The target is the ApaG domain protein from Conexibacter, possibly just one domain of it.

Target sequence: MEADLLLCDHAEAINGKLYIMGAAWNLLQAPEQAITIALAIVVKVAWDEADTSHELIAELLDADGERIVMNGEPVAPSGRFELGRPTGVKPGSTLNMPLAFNLSGLVLGVGQYEWRLTIDGDPVARAPFAVVDPVAAV

Starting nanobody, numbered sequentially along the chain: QVQLVEYGGGSVQAGGYLRLSCVASGSLYGVIEYGWYRQAPGKERELVASIKNDGSTEYADSVKGRFTISRDNAKNTVYLQMNSLKPEDTAVYYCAALKDDPYGTRYWGQGTQVTVSS

All structures and binding effects here were computed, and none was measured.

The first variant made three substitutions in the nanobody: p.Tyr29Phe and p.Gly30Asn in CDR1, and p.Arg106Leu in CDR3. Tyr29 had rested against target Ile14, Gly30 had no lasting contact, and Arg106 shared a backbone hydrogen bond with target Glu82. Predicted binding improved, making this the incumbent. Phe29 now lay against Glu12, Asn30 took over the Ile14 contact, and Leu106 kept the backbone bond. The nanobody's N-terminus also moved from target Ala100 and Phe101 toward Ser78. Fuller coverage of the Glu12–Ile14 strand may have helped, though no substitution was isolated.

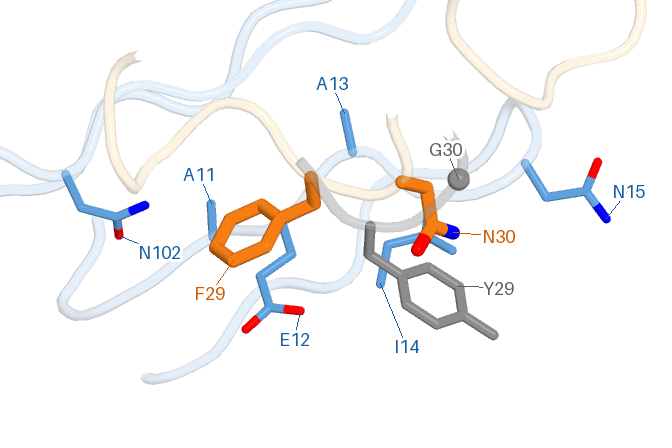
Substitutions p.Tyr29Phe and p.Gly30Asn near target Glu12 and Ile14, with old side chains gray, new ones orange and target residues blue. Here and below, any dashes link polar atoms that lie close in one sampled model; a bond that most other predictions lack is treated as absent in the text.

Next came p.Tyr107Phe alone, at a CDR3 position packed against target Phe81 and Leu99. This improved predicted binding and was carried forward. Phe107 retained both neighbours and also reached target Gly79. The patch is hydrophobic, so removing the hydroxyl probably spared the cost of burying a polar group.

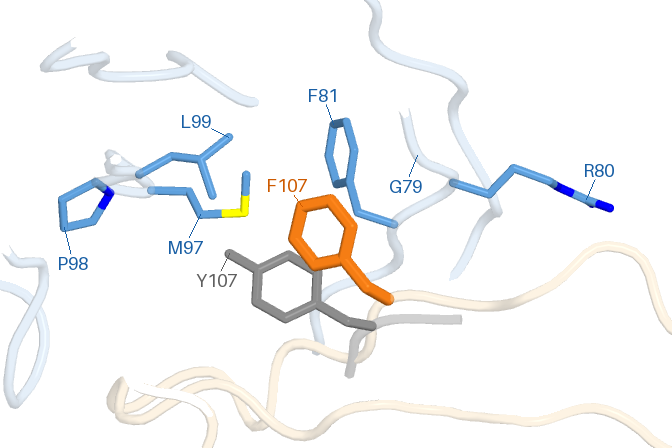
Substitution p.Tyr107Phe beside target Gly79, Phe81 and Leu99.

In CDR3, p.Asp100Arg was paired with p.Asp101Thr. Asp100 had touched target Ile14 and hydrogen-bonded to the backbone of Asn15 and Gly16, while Asp101 only grazed that loop and Met97. Predicted binding was greatly reduced, and the incumbent stayed. The variant could not be placed reliably on the target. Exchanging two short acidic residues, one for a long cation, may have disturbed the loop conformation that met Asn15.

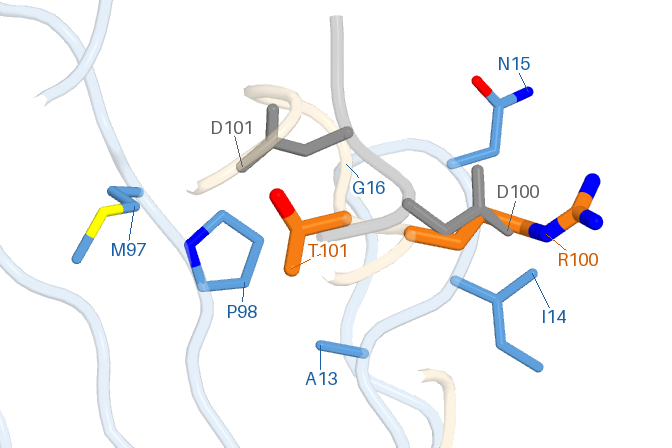
Substitutions p.Asp100Arg and p.Asp101Thr, laid onto the earlier pose, near target Asn15, Gly16 and Met97.

Another variant carried p.Phe29Met and p.Asn30Leu. In the incumbent, Phe29 contacted target His10, Glu12 and Asn102, and Asn30 sat against Ala13 and hydrogen-bonded to its backbone. The pair was dropped, with predicted binding sharply reduced. Met29 kept only Glu12, and Leu30 leaned on Ile14. Losing both a broad, flat ring and an amide able to bond to the target's backbone is a plausible explanation.

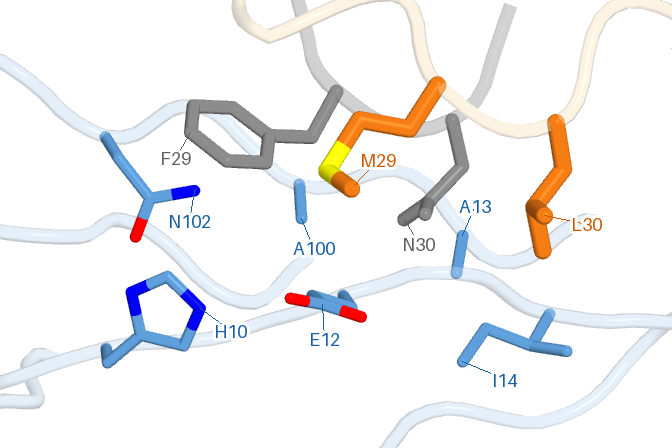
Substitutions p.Phe29Met and p.Asn30Leu near target His10, Glu12, Ala13 and Ile14.

Then p.Lys99Arg was combined with p.Leu106Arg, which restored the starting residue. Lys99 had only brushed target Ala13 and Leu99, and Leu106 held the backbone bond to Glu82. With predicted binding improved, this became the incumbent. Arg99 hydrogen-bonded to the backbone of target Pro98, Arg106 preserved the Glu82 bond, and nanobody Pro102 settled against Gly16. Arginine's reach and branched hydrogen-bond donor may suit position 99, although Arg106 could share the credit.

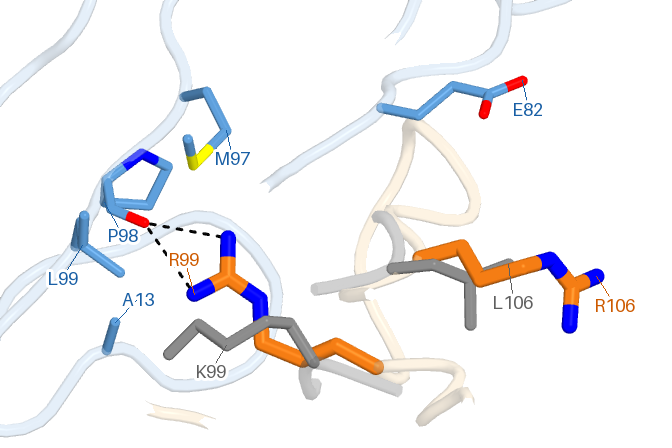
Substitutions p.Lys99Arg and p.Leu106Arg near target Pro98 and Glu82.

The substitutions p.Phe29Pro and p.Phe107Tyr altered one ring lying on target Glu12 and another lying on Phe81 and Leu99. Predicted binding was much reduced, so both phenylalanines stayed. No dependable pose emerged. Tyr107 had been compatible with a pose earlier, which makes Pro29 the likelier culprit: it removes the aromatic surface and constrains the CDR1 backbone.

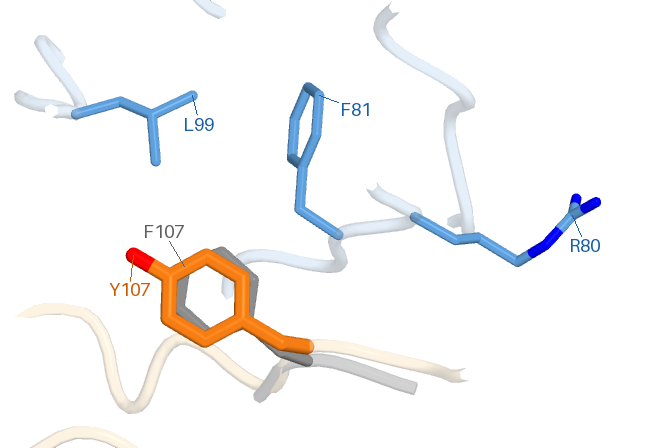
Substitution p.Phe107Tyr beside target Arg80, Phe81 and Leu99.

Three CDR3 positions changed together in p.Arg99Trp, p.Asp100Leu and p.Thr105Phe. Arg99 had supplied the bond to target Pro98, Asp100 lightly touched Asn15, and Thr105 skimmed Glu82, Leu83 and Met97. The result was a large reduction in predicted binding, and the variant was discarded. Its position on the target was uncertain. Three bulky hydrophobic side chains may have crowded the loop while removing its polar interactions.

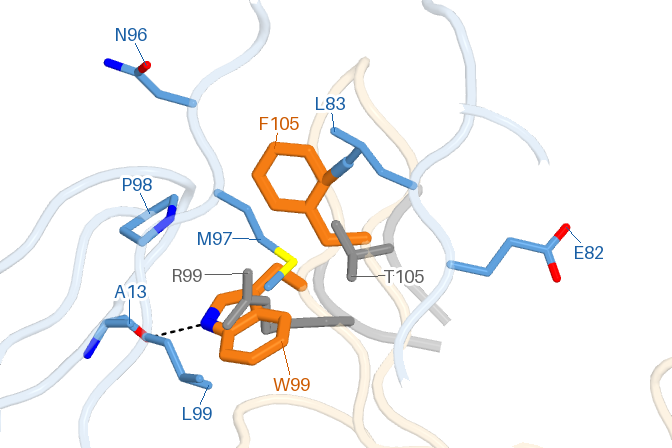
Substitutions p.Arg99Trp and p.Thr105Phe near target Leu83, Met97 and Pro98.

The following variant combined p.Asn30Tyr, p.Arg99Tyr and p.Asp100Gln. Asn30 had been in marginal contact with target Ile14 and Asn15, and Asp100 with Asn15, while Arg99 bonded to Pro98. Here predicted binding was strongly reduced, leaving the incumbent in place. Tyr30 packed against Ile14, but Tyr99 merely grazed Ala13 and Gln100 added nothing. The nanobody's Gln1 and Gln3 also lost their backbone pairing with target Ser78. The extra packing apparently could not make up for the missing hydrogen bonds.

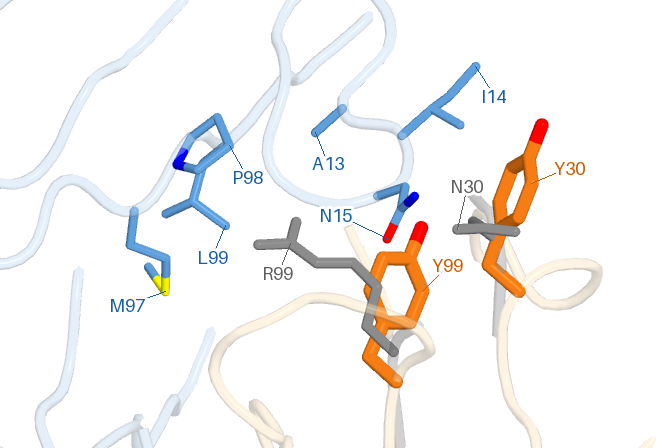
Substitutions p.Asn30Tyr and p.Arg99Tyr near target Ala13, Ile14 and Pro98.

With p.Ser27Leu, p.Asn30Gln and p.Asp100Pro, the changes again spanned CDR1 and CDR3. Ser27 had lain against target Phe101 and hydrogen-bonded to the backbone of Asn102, whereas Asn30 and Asp100 only brushed the region around Asn15. This set reduced predicted binding heavily and was not kept. Leu27 contacted target Leu99 and Phe101 but had no hydroxyl for the bond, Gln30 found no steady partner, and Pro100 still grazed Asn15. N-terminal packing on target Gly79 and Leu103 was lost too. Leucine may have displaced the N-terminus, or proline may have strained CDR3.

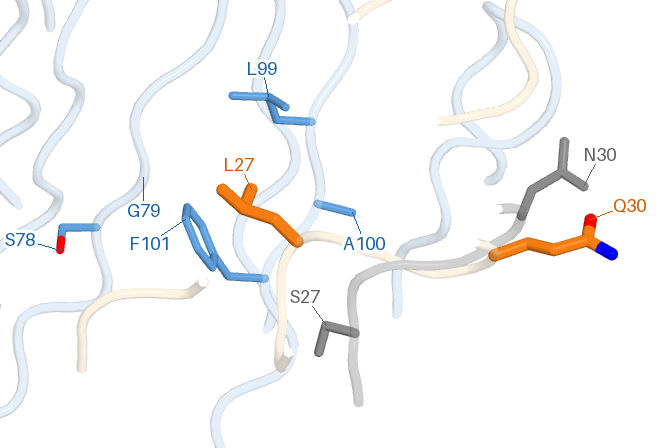
Substitutions p.Ser27Leu and p.Asn30Gln, with the old binder laid onto the new pose, and target Gly79, Leu99 and Phe101.

Two tryptophans came in through p.Asn30Trp and p.Phe107Trp, replacing a light contact with target Ile14 and Asn15 and the ring on Phe81 and Leu99. Predicted binding was far lower, and neither was retained. Trp30 packed on Ile14, and Trp107 spread to target Gly79 and Arg80, yet the N-terminal backbone pairing with Ser78 disappeared. The larger rings may have pushed the nanobody out of register. The same pairing had been lost in the Tyr30 variant, which casts some suspicion on bulk at position 30.

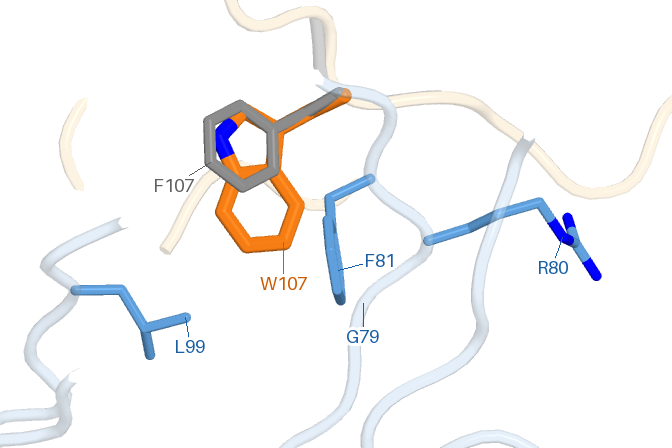
Substitution p.Phe107Trp beside target Gly79, Arg80, Phe81 and Leu99.

The pair p.Tyr103Asp and p.Arg106Gly fell within CDR3. Tyr103 had nestled among target Leu83, Pro86, Leu95 and Asn96, hydrogen-bonding to the backbone of Gly84 and Asn96, and Arg106 paired its backbone with Glu82. The incumbent held, as predicted binding was severely reduced. No trustworthy complex was obtained. A small charged residue would fill tyrosine's largely hydrophobic site poorly, and a flexible glycine could loosen the backbone pairing.

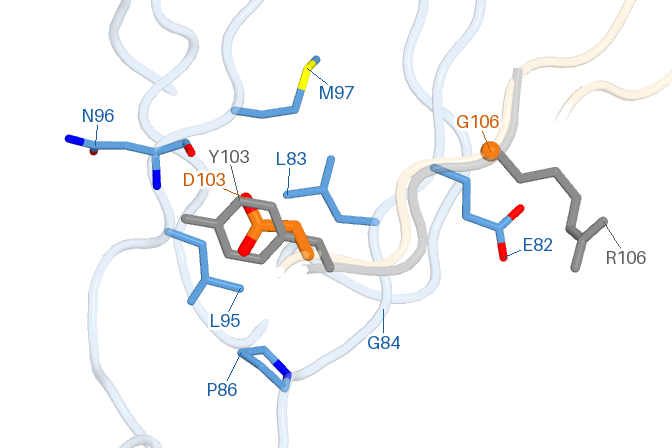
Substitutions p.Tyr103Asp and p.Arg106Gly, laid onto the earlier pose, near target Glu82, Leu83, Pro86 and Leu95.

After that, p.Phe29Asp and p.Arg99Lys replaced the residues contacting target Glu12 and Pro98, respectively. Predicted binding was reduced, though less drastically, and the variant was set aside. Asp29 put a negative charge close to Glu12, and Lys99 only brushed Ala13. Nanobody Asn30 and Asp100 gained bonds to the target's backbone, while Ser27 lost its own. Charge repulsion and the missing Pro98 bond probably outweighed the gains.

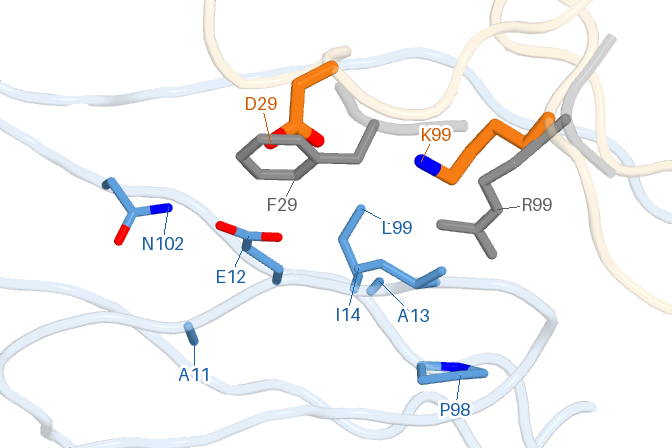
Substitutions p.Phe29Asp and p.Arg99Lys near target Glu12, Ala13 and Pro98.

A further variant joined p.Arg99Glu, at the residue bonded to target Pro98, with p.Tyr103Trp, in the site lined by Leu83, Pro86 and Leu95. It showed greatly reduced predicted binding and was rejected. No convincing pose was found. Glutamate cannot donate a hydrogen bond to a backbone carbonyl, and tryptophan may not fit where tyrosine did, so either could have been responsible.

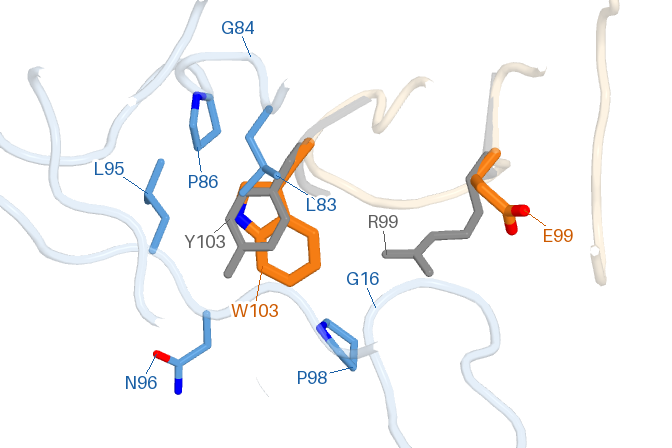
Substitutions p.Arg99Glu and p.Tyr103Trp near target Leu83, Leu95, Asn96 and Pro98.

The combination of p.Phe29Tyr, p.Asp100Thr and p.Pro102Ser altered the ring on target Glu12, the slight touch on Asn15 and the proline against Gly16. Predicted binding was reduced by a wide margin, and the incumbent remained. Tyr29 kept Glu12 and even added a hydrogen bond to target Asn102, and Thr100 still grazed Asn15. However, Ser102 left Gly16 and only skimmed Pro86, nanobody Asp101 came off Asn15, and Ser27 came off Phe101. Losing proline's rigidity may have loosened the CDR3 tip.

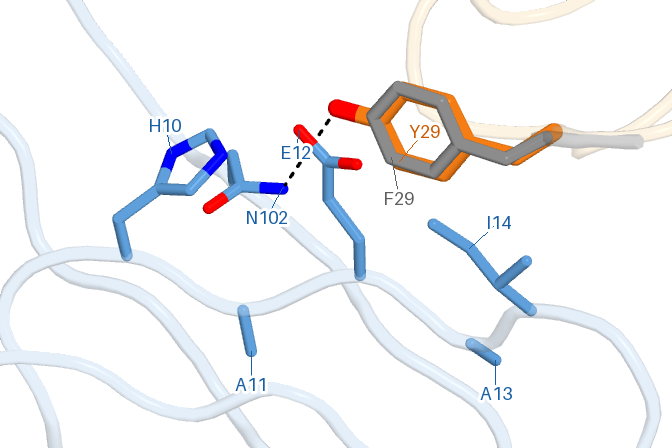
Substitution p.Phe29Tyr near target Glu12 and Asn102.

One substitution went into each CDR with p.Leu28Ile, p.Ser56Gly and p.Gly104Asn. Leu28 and Ser56 had no consistent target contact, and Gly104 just grazed Glu82 and Gly84. Predicted binding was improved, and all three entered the incumbent. Ile28 and Gly56 remained off the target, and Asn104 only brushed Glu82. Nanobody Pro102 gained contact with Asn15, while Ser27 lost its bond to target Asn102. These contacts do not really explain the gain, which may have come from loop shape.

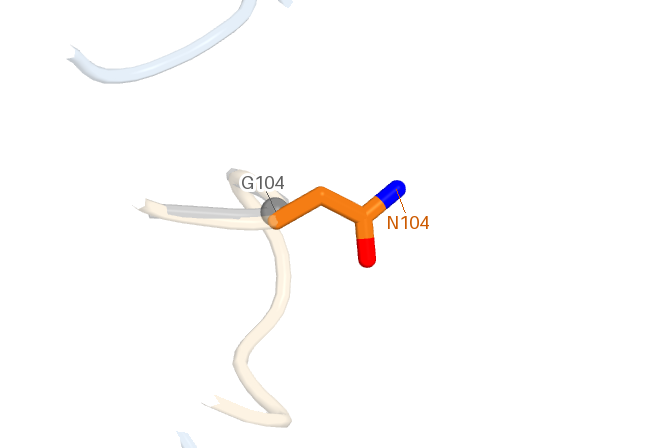
Substitution p.Gly104Asn, with no target residue close enough to be drawn.

Within CDR3, p.Arg99Leu, p.Pro102Ala and p.Thr105Val were tried together. Arg99 had bonded to target Pro98, Pro102 rested on Asn15 and Gly16, and Thr105 lay against Leu83 and Met97. A steep reduction in predicted binding left the incumbent standing. Val105 kept threonine's contacts, but Leu99 scarcely reached target Leu99 and Ala102 only grazed Pro86. The pose shifted, and nanobody Asp101 again left Asn15. That points to positions 99 and 102 as the likelier causes.

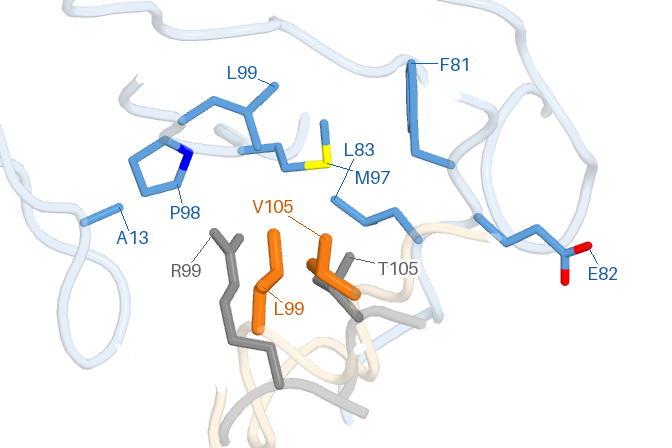
Substitutions p.Arg99Leu and p.Thr105Val near target Leu83, Met97, Pro98 and Leu99.

The best design therefore carried p.Leu28Ile, p.Tyr29Phe, p.Gly30Asn, p.Ser56Gly, p.Lys99Arg, p.Gly104Asn and p.Tyr107Phe. Its predicted binding was greatly improved over the start, and its interface was modelled with confidence.

Final nanobody: QVQLVEYGGGSVQAGGYLRLSCVASGSIFNVIEYGWYRQAPGKERELVASIKNDGGTEYADSVKGRFTISRDNAKNTVYLQMNSLKPEDTAVYYCAALRDDPYNTRFWGQGTQVTVSS

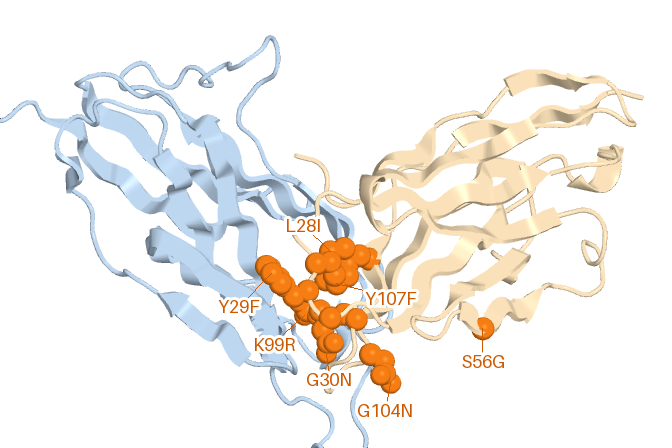
The final complex, with the target pale blue, the nanobody pale orange and side chains that differ from the start as orange spheres.

Against this target, the predictions favored backbone pairing along the Ser78–Gly84 stretch, supplied by nanobody Gln1, Gln3, Tyr103, Arg106 and Trp108. Position 106 accepted leucine too, consistent with a backbone role. Side-chain packing centred on Tyr103 among target Leu83, Pro86 and Leu95, and on Phe107 against Phe81 and Leu99. The preference for phenylalanine over tyrosine at 107 was the only one tested alone.

Around that core, the predictions favored Arg99 to reach the backbone of target Pro98, a rigid Pro102 and neighbouring Asp101 against the Asn15–Gly16 loop, an uncharged ring at 29 over Glu12, and compact polar residues at 27 and 30. Every variant that replaced Asp100 also fared badly, though always alongside other substitutions. The changes to avoid, on this evidence, were a negative charge beside target Glu12, new prolines in the contacting loops, and bulky side chains that added packing at the expense of backbone hydrogen bonds.